# Fitting a helical minibinder to a DUF86 protein

A protein surface that mixes hydrocarbon with charge poses a problem of desolvation. Covering nonpolar groups releases water, but each polar group covered gives up hydrogen bonds that a partner must repay. The site considered here, on a DUF86 domain-containing protein from the Patescibacteria group, was such a surface: mostly helical, with aliphatic side chains lying among acids, bases and amides.

Target sequence: MLDKSLVEEKFKNIREYLTEIEEILKDDEKDIEKDFRSLRTLERNFQLIVDEIIDINMHLIRELELKTADDFQSTFRVLAESGILPYDFAEKIAPVVGLRNMLIHRYEKVEKRIFINHMREEYGDFTQYMKYVDEYLKTRQNS

Starting binder, 70 residues: MEKEFESEEEREIYEMYAKYAKEAIERIKNVEKRIKELIKKGASEEEIEKEVKLFKRHMKYLYDVLKVLQ

Predicted complex (target, then binder):
């Protein structure tokens, strides 16, 4: 059974992580890169957000009995095929899984200023993700 | 030539990023198709610029994935 309160709890966590990211991103890329606490917080919060989103995606797929996804990136396409996310948005956000994995597995190959710029471009996508999912859940209640 | 791996974990990680690269290429092709369609329709510069920005974002991601595969 779809657990809306579980999803709302995860949204709360994502918003808290985003608030910290937004504060850090007030500084220039050079200053963030030089301040290891800021950089590690930015990286950790990004990882936590992506993990929360993957958990939400997997919960929705399981409880709505949607098509099985081949990997965590493809969960976004499955949600789009089900009308939960727009197709173009799902295509736009799916790479965050790959970026998260690059930070974990190949940290030395990820240029930190490039990562910080990804965050500047992408953190708003996390807010938009939550909006789409919340709108879907509200529509389902009213039907 | 096939790449030799020191462990099963290393091979699995390499295959994961190879799949990400293939998927990034597919996304780039999809955005390119949309840009071509918008140009043919005489779409506004604003509409086209949104797709060009997304194209650049996918290209940057592909580049990062390919660096991991080296």
């Amino acid at each position: 059974m779809l657990d809306k309160s579980l999803v709302e709890e995860k949204f709360k966590n994502i918003r808290e992580y985003l608030t910290e990211i937004e504060e850090i991103l007030k500084d220039d890329e050079k200053d963030i890169e030089k301040d290891f606490r800021s950089l590690r917080t930015l990286e950790r919060n990004f990882q936590l957000i992506v993990d929360e989103i993957i958990d939400i995606n997997m919960h929705l797929i399981r409880e709505l009995e949607l098509k099985t996804a081949d990997d965590f990136q493809s969960t976004f396409r499955v949600l789009a095929e089900s009308g939960i996310l727009p197709y173009d948005f799902a295509e736009k956000i799916a790479p965050v899984v790959g970026l998260r994995n690059m930070l974990i597995h190949r940290y030395e190959k990820v240029e930190k200023r490039i990562f910080i710029n990804h965050m500047r471009e992408e953190y708003g996508d996390f807010t938009q993700y939550m909006k789409y999912v919340d709108e879907y859940l509200k529509t389902r209640q009213n039907s | 030539m096939e790449k030799e791996f020191e462990s099963e974990e290393e091979r699995e990680i390499y295959e994961m990023y190879a799949k990400y690269a293939k998927e990034a290429i597919e996304r780039i092709k999809n955005v390119e198709k949309r840009i071509k369609e918008l140009i043919k329709k005489g779409a506004s510069e604003e509409e086209i610029e949104k797709e060009v920005k997304l194209f650049k974002r996918h290209m940057k991601y592909l580049y990062d994935v390919l660096k991991v595969l080296q």

All structures and all gains or losses in binding were computed, and none was checked by experiment. Each candidate was made from the best design so far, the incumbent, and compared with it. The starting binder, the first incumbent, could not be placed reliably on the target.

## Y20N and Y61L

Y20N in the binder's first helix and Y61L in its second were together predicted to weaken binding. Each removed an aromatic ring, but with no dependable pose before or after, the loss could not be traced to a contact or to either substitution. The starting design was kept.

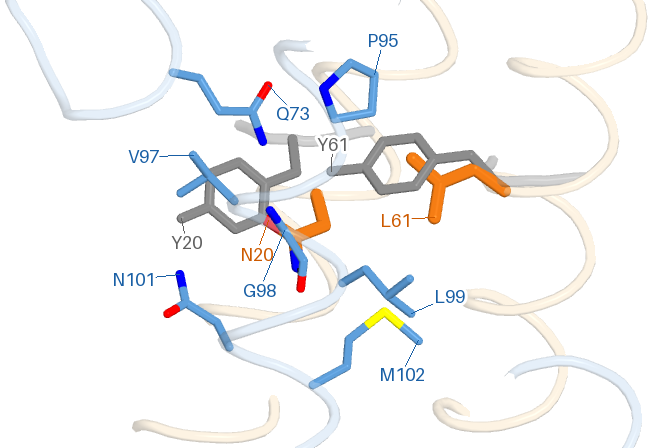
Y20N and Y61L near target Q73, P95, G98 and N101, with old side chains in gray, new ones in orange and target residues in blue. These views use one predicted model apiece and draw its polar contacts as dashes; the text follows the consensus of the predictions, so the two can differ.

## R57G

R57G, in the second helix, was expected to give a weaker binder and was dropped. Glycine removes a positive charge and tends to loosen a helix. Either might have mattered, but the binding mode remained too uncertain to tell.

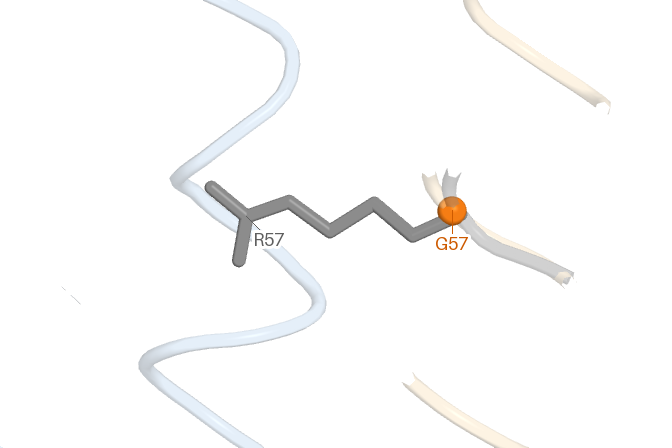
R57G, with the old binder superimposed on the new pose and no target residue near enough to draw.

## Y20M

Y20M left predicted binding about the same. Methionine offered flexible hydrophobic bulk in place of the first-helix ring, yet the binder still had no well-defined position on the target. Tyrosine stayed.

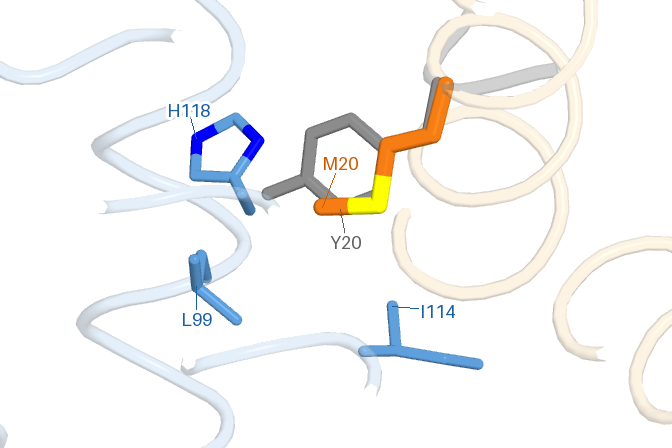
Y20M, with the old binder superimposed on the new pose, beside target L99, I114 and H118.

## R57G and V68M

Pairing R57G with V68M, near the end of the second helix, was predicted to destabilize the complex. There were again no trustworthy contacts to interpret. R57G had already lost on its own, so the result said little about methionine, and neither substitution was kept.

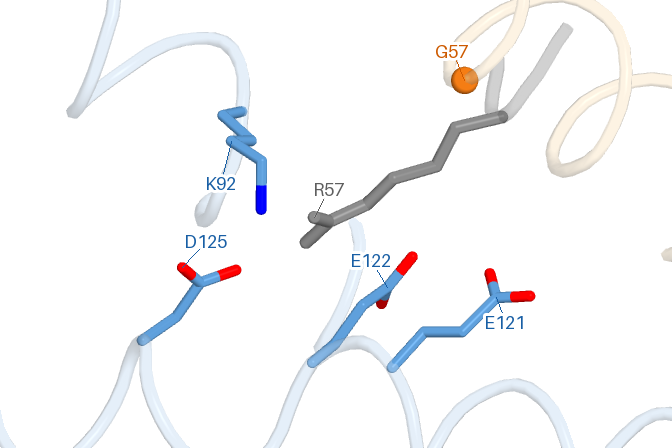
R57G with target K92, E121, E122 and D125.

## R27W

R27W, in the first helix, was predicted to strengthen binding. A credible pose now emerged, with the tryptophan resting against target Q73, E91, A94 and P95. Alanine and proline present compact nonpolar surfaces, and the stems of glutamine and glutamate add more. A broad, rigid indole plausibly covered this patch better than a flexible, hydrated arginine could. This candidate became the incumbent.

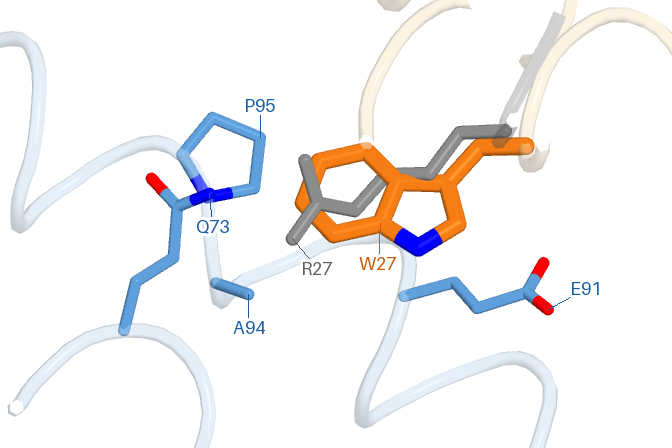
R27W with target Q73, E91, A94 and P95.

## Q70E

Q70E, at the binder's C-terminus, made no appreciable difference to predicted binding. The glutamine had no persistent partner, and the glutamate only grazed target K109. Elsewhere, binder E23 gained a salt bridge to target R77 while binder H58 lost contact with target E91. A charge on a mobile, wet terminus probably had little to offer, and it was not adopted.

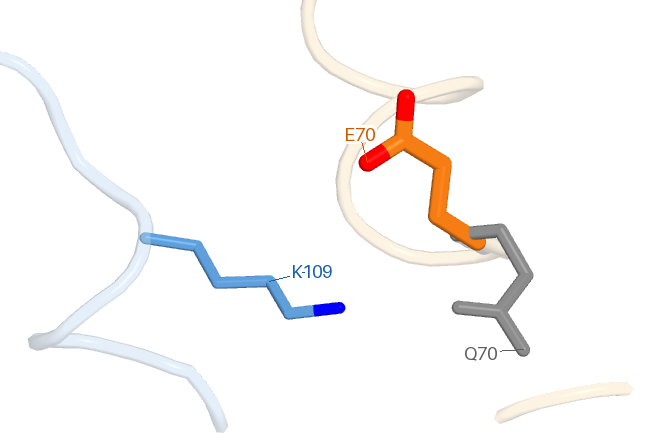
Q70E with target K109.

## Y61R

With Y61R, the candidate was predicted to bind worse. From the second helix, the tyrosine had lain against target P95, G98 and L99 and hydrogen-bonded to Q73. Arginine still touched P95 but turned toward target H118, the backbone of K92 and a salt bridge with E122. The whole pose shifted, and binder K19 lost its salt bridge to target D71. The new ion pair apparently could not replace a ring seated on nonpolar surface, so Y61 remained.

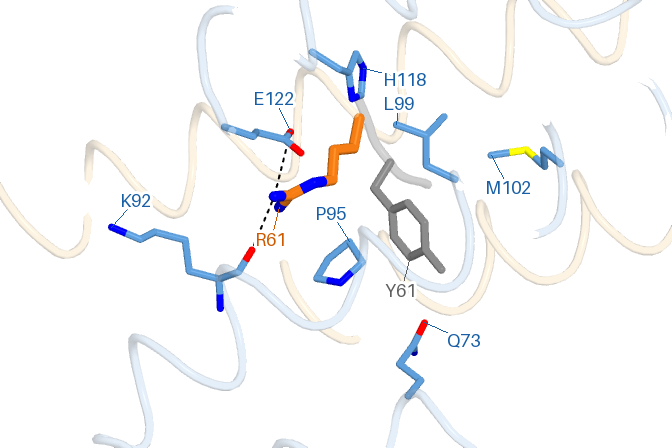
Y61R with target Q73, K92, P95, L99, H118 and E122.

## R57E

R57E was inferior by the score and was discarded. The arginine had formed salt bridges with target E122 and D125 and a hydrogen bond to the backbone of K92, despite lying near that lysine's positive charge. Glutamate lost these and placed a negative charge beside E122. The neighbouring salt bridge from binder K60 to target E121 also disappeared. This acidic patch appeared to need a cation opposite it.

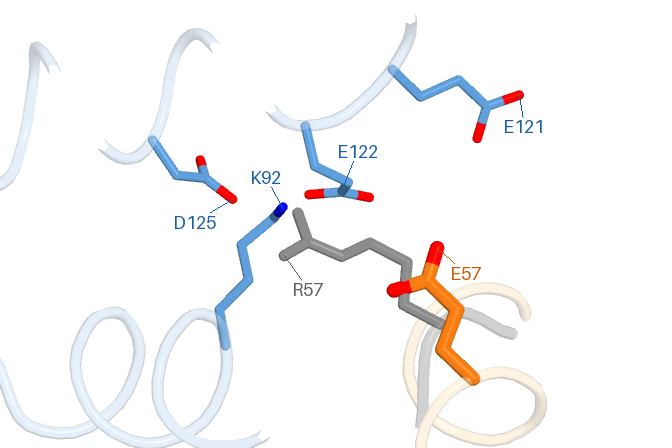
R57E with target K92, E121, E122 and D125.

## E23Q and D64L

E23Q in the first helix and D64L in the second were together predicted to stabilize the complex. Glutamine preserved the hydrogen bond to target Q73 while removing a negative charge near target D71. Leucine gave up the aspartate's hydrogen bond to target H118, kept contact with M102 and added I114, setting hydrocarbon against hydrocarbon.

Relieving repulsion and improving nonpolar packing were both plausible causes, but neither substitution was tested alone. Both passed into the new incumbent.

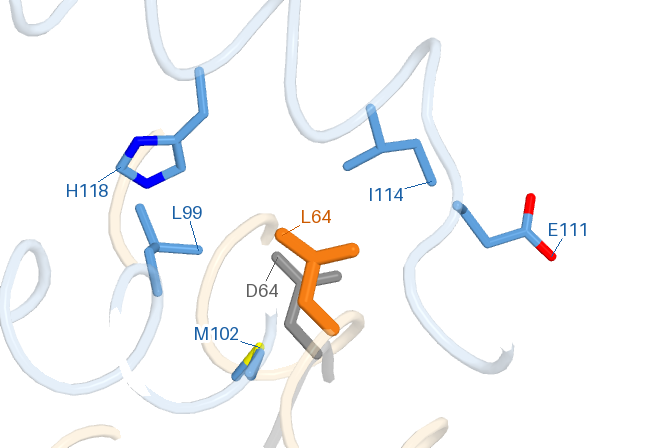
D64L with target L99, M102, E111, I114 and H118.

## Y20D and W27R

Y20D combined with the reversion W27R was expected to make a weaker binder. Binder Y20 had covered target Q73 and G98 and hydrogen-bonded to N101, whereas aspartate made only a hydrogen bond to Q73. Arginine at 27 still reached target Q73, E91 and P95 but lost A94. The reversion undid an earlier gain and probably contributed, leaving the separate cost of Y20D unknown. Both rings were retained.

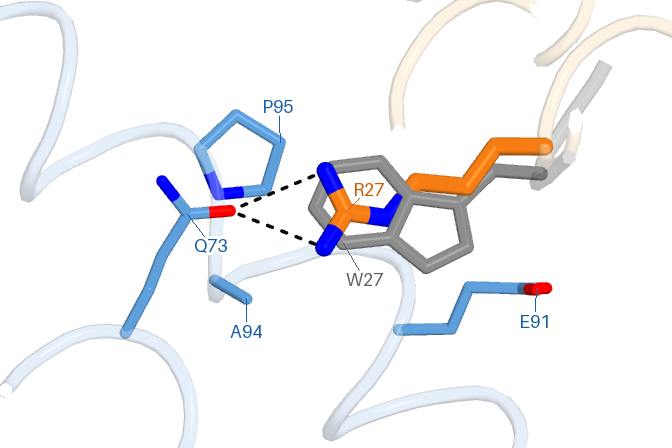
W27R with target Q73, E91, A94 and P95.

## E10N

Predicted binding was essentially unchanged by E10N, early in the first helix. A salt bridge to target R106 dwindled to a glancing contact, while binder Y63 gained a hydrogen bond to target E111. An ion pair at the rim may be worth little because water solvates both partners well, although changes elsewhere could have masked a cost. The incumbent kept E10.

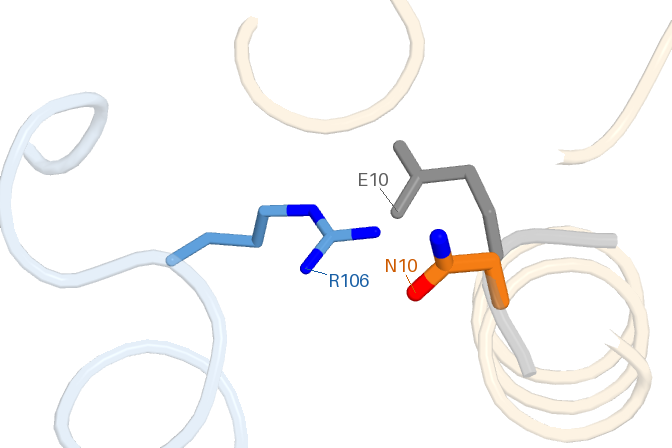
E10N with target R106.

## I13T and Y63W

The candidate carrying I13T and Y63W was about level with the incumbent by the score. In the first helix, isoleucine had leaned on target H105 and R106, while the smaller threonine scarcely reached R106. In the second, tryptophan met target I114 just as tyrosine had. Either both positions were tolerant or the effects cancelled. Neither substitution was carried forward.

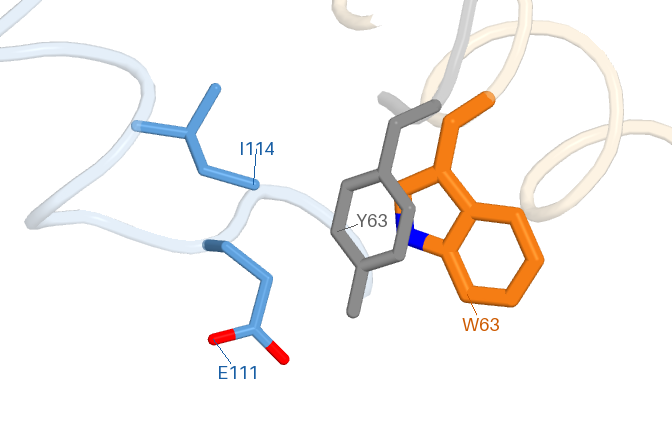
Y63W with target E111 and I114.

## Y17F

Y17F, in the first helix, was predicted to strengthen binding by a large margin. The tyrosine had hydrogen-bonded to the backbone of target N101 and M102. Phenylalanine lost those bonds, stayed against both residues and added R106. Across the interface, binder K60, Y61 and K67 gained contacts with target I114, M102 and E111, respectively.

Only a hydroxyl had been removed. It may have cost more to desolvate than its bonds returned, or held the ring where the helices could not settle closely. A modelled hydrogen bond is therefore not always a net benefit. This candidate took over as incumbent.

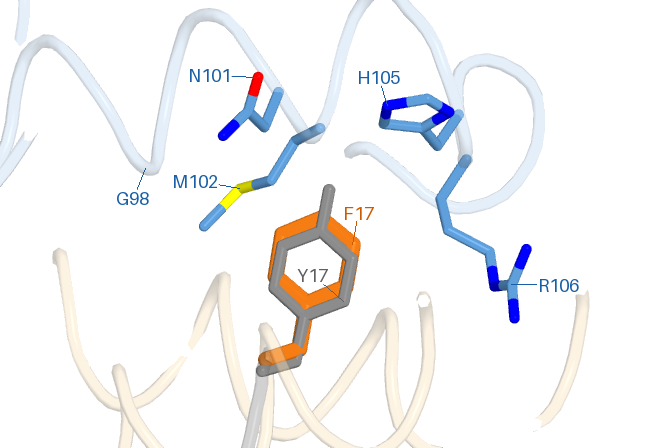
Y17F with target G98, N101, M102, H105 and R106.

## R57H and V68W

Together, R57H and V68W were predicted to destabilize the complex. Histidine, shorter than arginine and mostly neutral, hydrogen-bonded to target E122 but lost the salt bridges to E122 and D125. Tryptophan extended the valine's contacts with target M102 and R106 to H105 and K109, while binder Y61 lost its contact with M102. The missing charge fitted the earlier results at 57, though crowding by the indole could also have contributed. The pair was rejected.

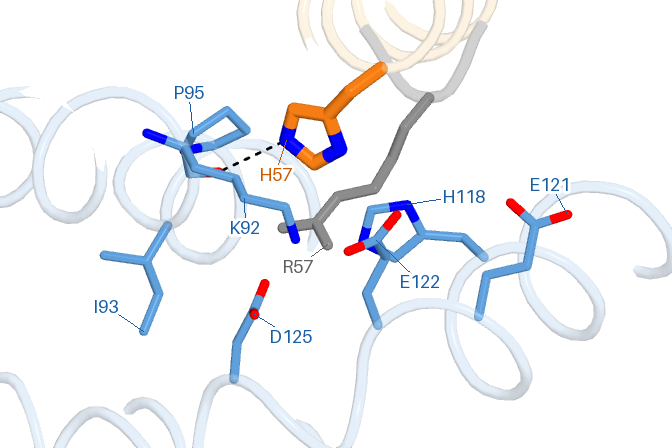
R57H with target K92, H118, E121, E122 and D125.

## V68M

V68M alone neither raised nor lowered predicted binding noticeably. Methionine kept the contacts with target M102 and R106 and reached K109 and V110, while binder K60 lost a hydrogen bond to target N117. Extra reach at the end of the helix brought no evident return, and valine stayed.

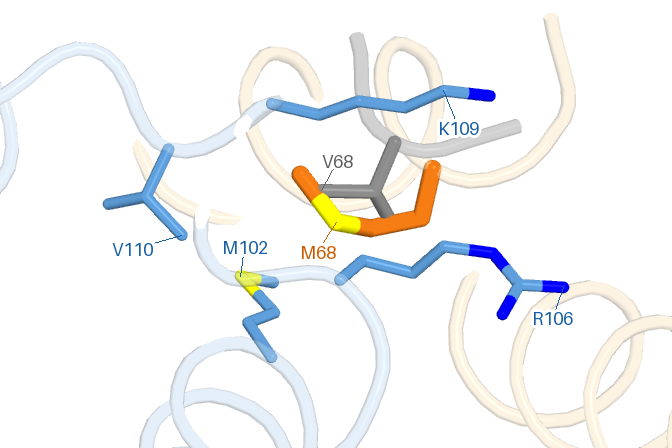
V68M with target M102, R106, K109 and V110.

## K19R and E51Q

K19R with E51Q was expected to bind about as well as the incumbent. In the first helix, arginine preserved the lysine's salt bridge to target D71. In the second, neither glutamate nor glutamine at 51 had a lasting target partner. A conserved charge and a change away from the interface were consistent with the flat result, and the incumbent stood.

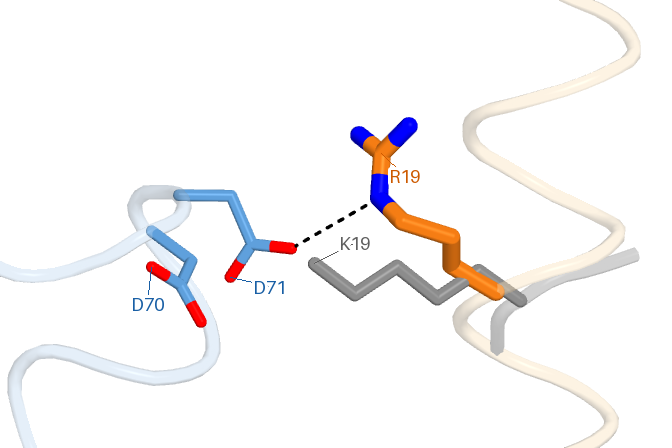
K19R with target D70 and D71.

## L64I

L64I was predicted to weaken binding. Both isomers touched target M102 and I114, so their own contacts did not explain the difference. Further along the second helix, however, binder R57 lost contact with target H118 and a hydrogen bond to the backbone of E121, and K60 lost its bond to N117. Isoleucine branches closer to the backbone, which may have disturbed the seating of the helix. Leucine was kept.

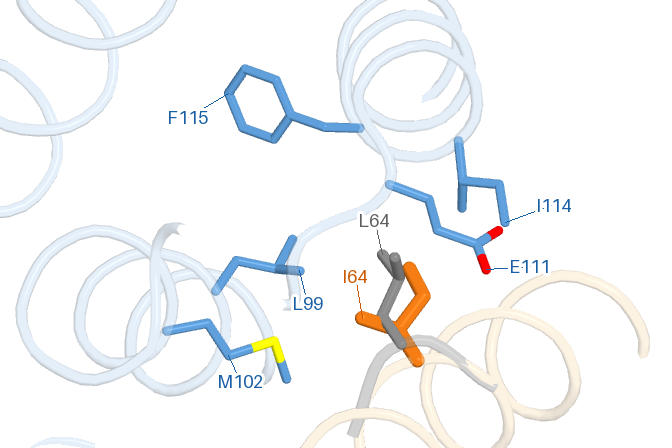
L64I with target L99, M102, E111, I114 and F115.

## What the target wants from a binder

The best design carried Y17F, E23Q, R27W and D64L. It had a confidently modelled interface and was predicted to bind far better than the starting design.

Its sequence: MEKEFESEEEREIYEMFAKYAKQAIEWIKNVEKRIKELIKKGASEEEIEKEVKLFKRHMKYLYLVLKVLQ

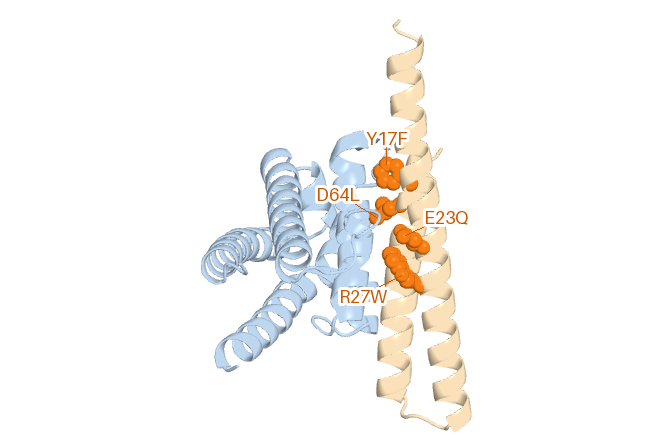
The whole final complex, with the target in pale blue, the binder in pale orange and side chains that differ from the start as orange spheres.

The predictions favored a largely nonpolar centre. On the binder's first helix, that meant phenylalanine at 17 against target N101, M102 and R106, and tryptophan at 27 over A94 and P95, with Y20 covering Q73 and G98 between them. On the second helix, it meant tyrosine at 61 across target P95, G98, L99 and M102, and leucine at 64 against M102 and I114.

Around that centre, the models favored arginine at 57 facing target E122 and D125, with binder K60 paired to target E121 and binder K19 to target D71. Neutral glutamine at 23 suited the neighbourhood of D71, although its benefit was seen only alongside D64L. Binder positions 10, 13, 51, 63 and 70 tolerated the substitutions tried, as did 19 with arginine and 68 with methionine.

The predictions argued against a hydroxyl on the ring at 17, arginine in place of the rings at 27 and 61, isoleucine at 64, and removing or reversing the positive charge at 57.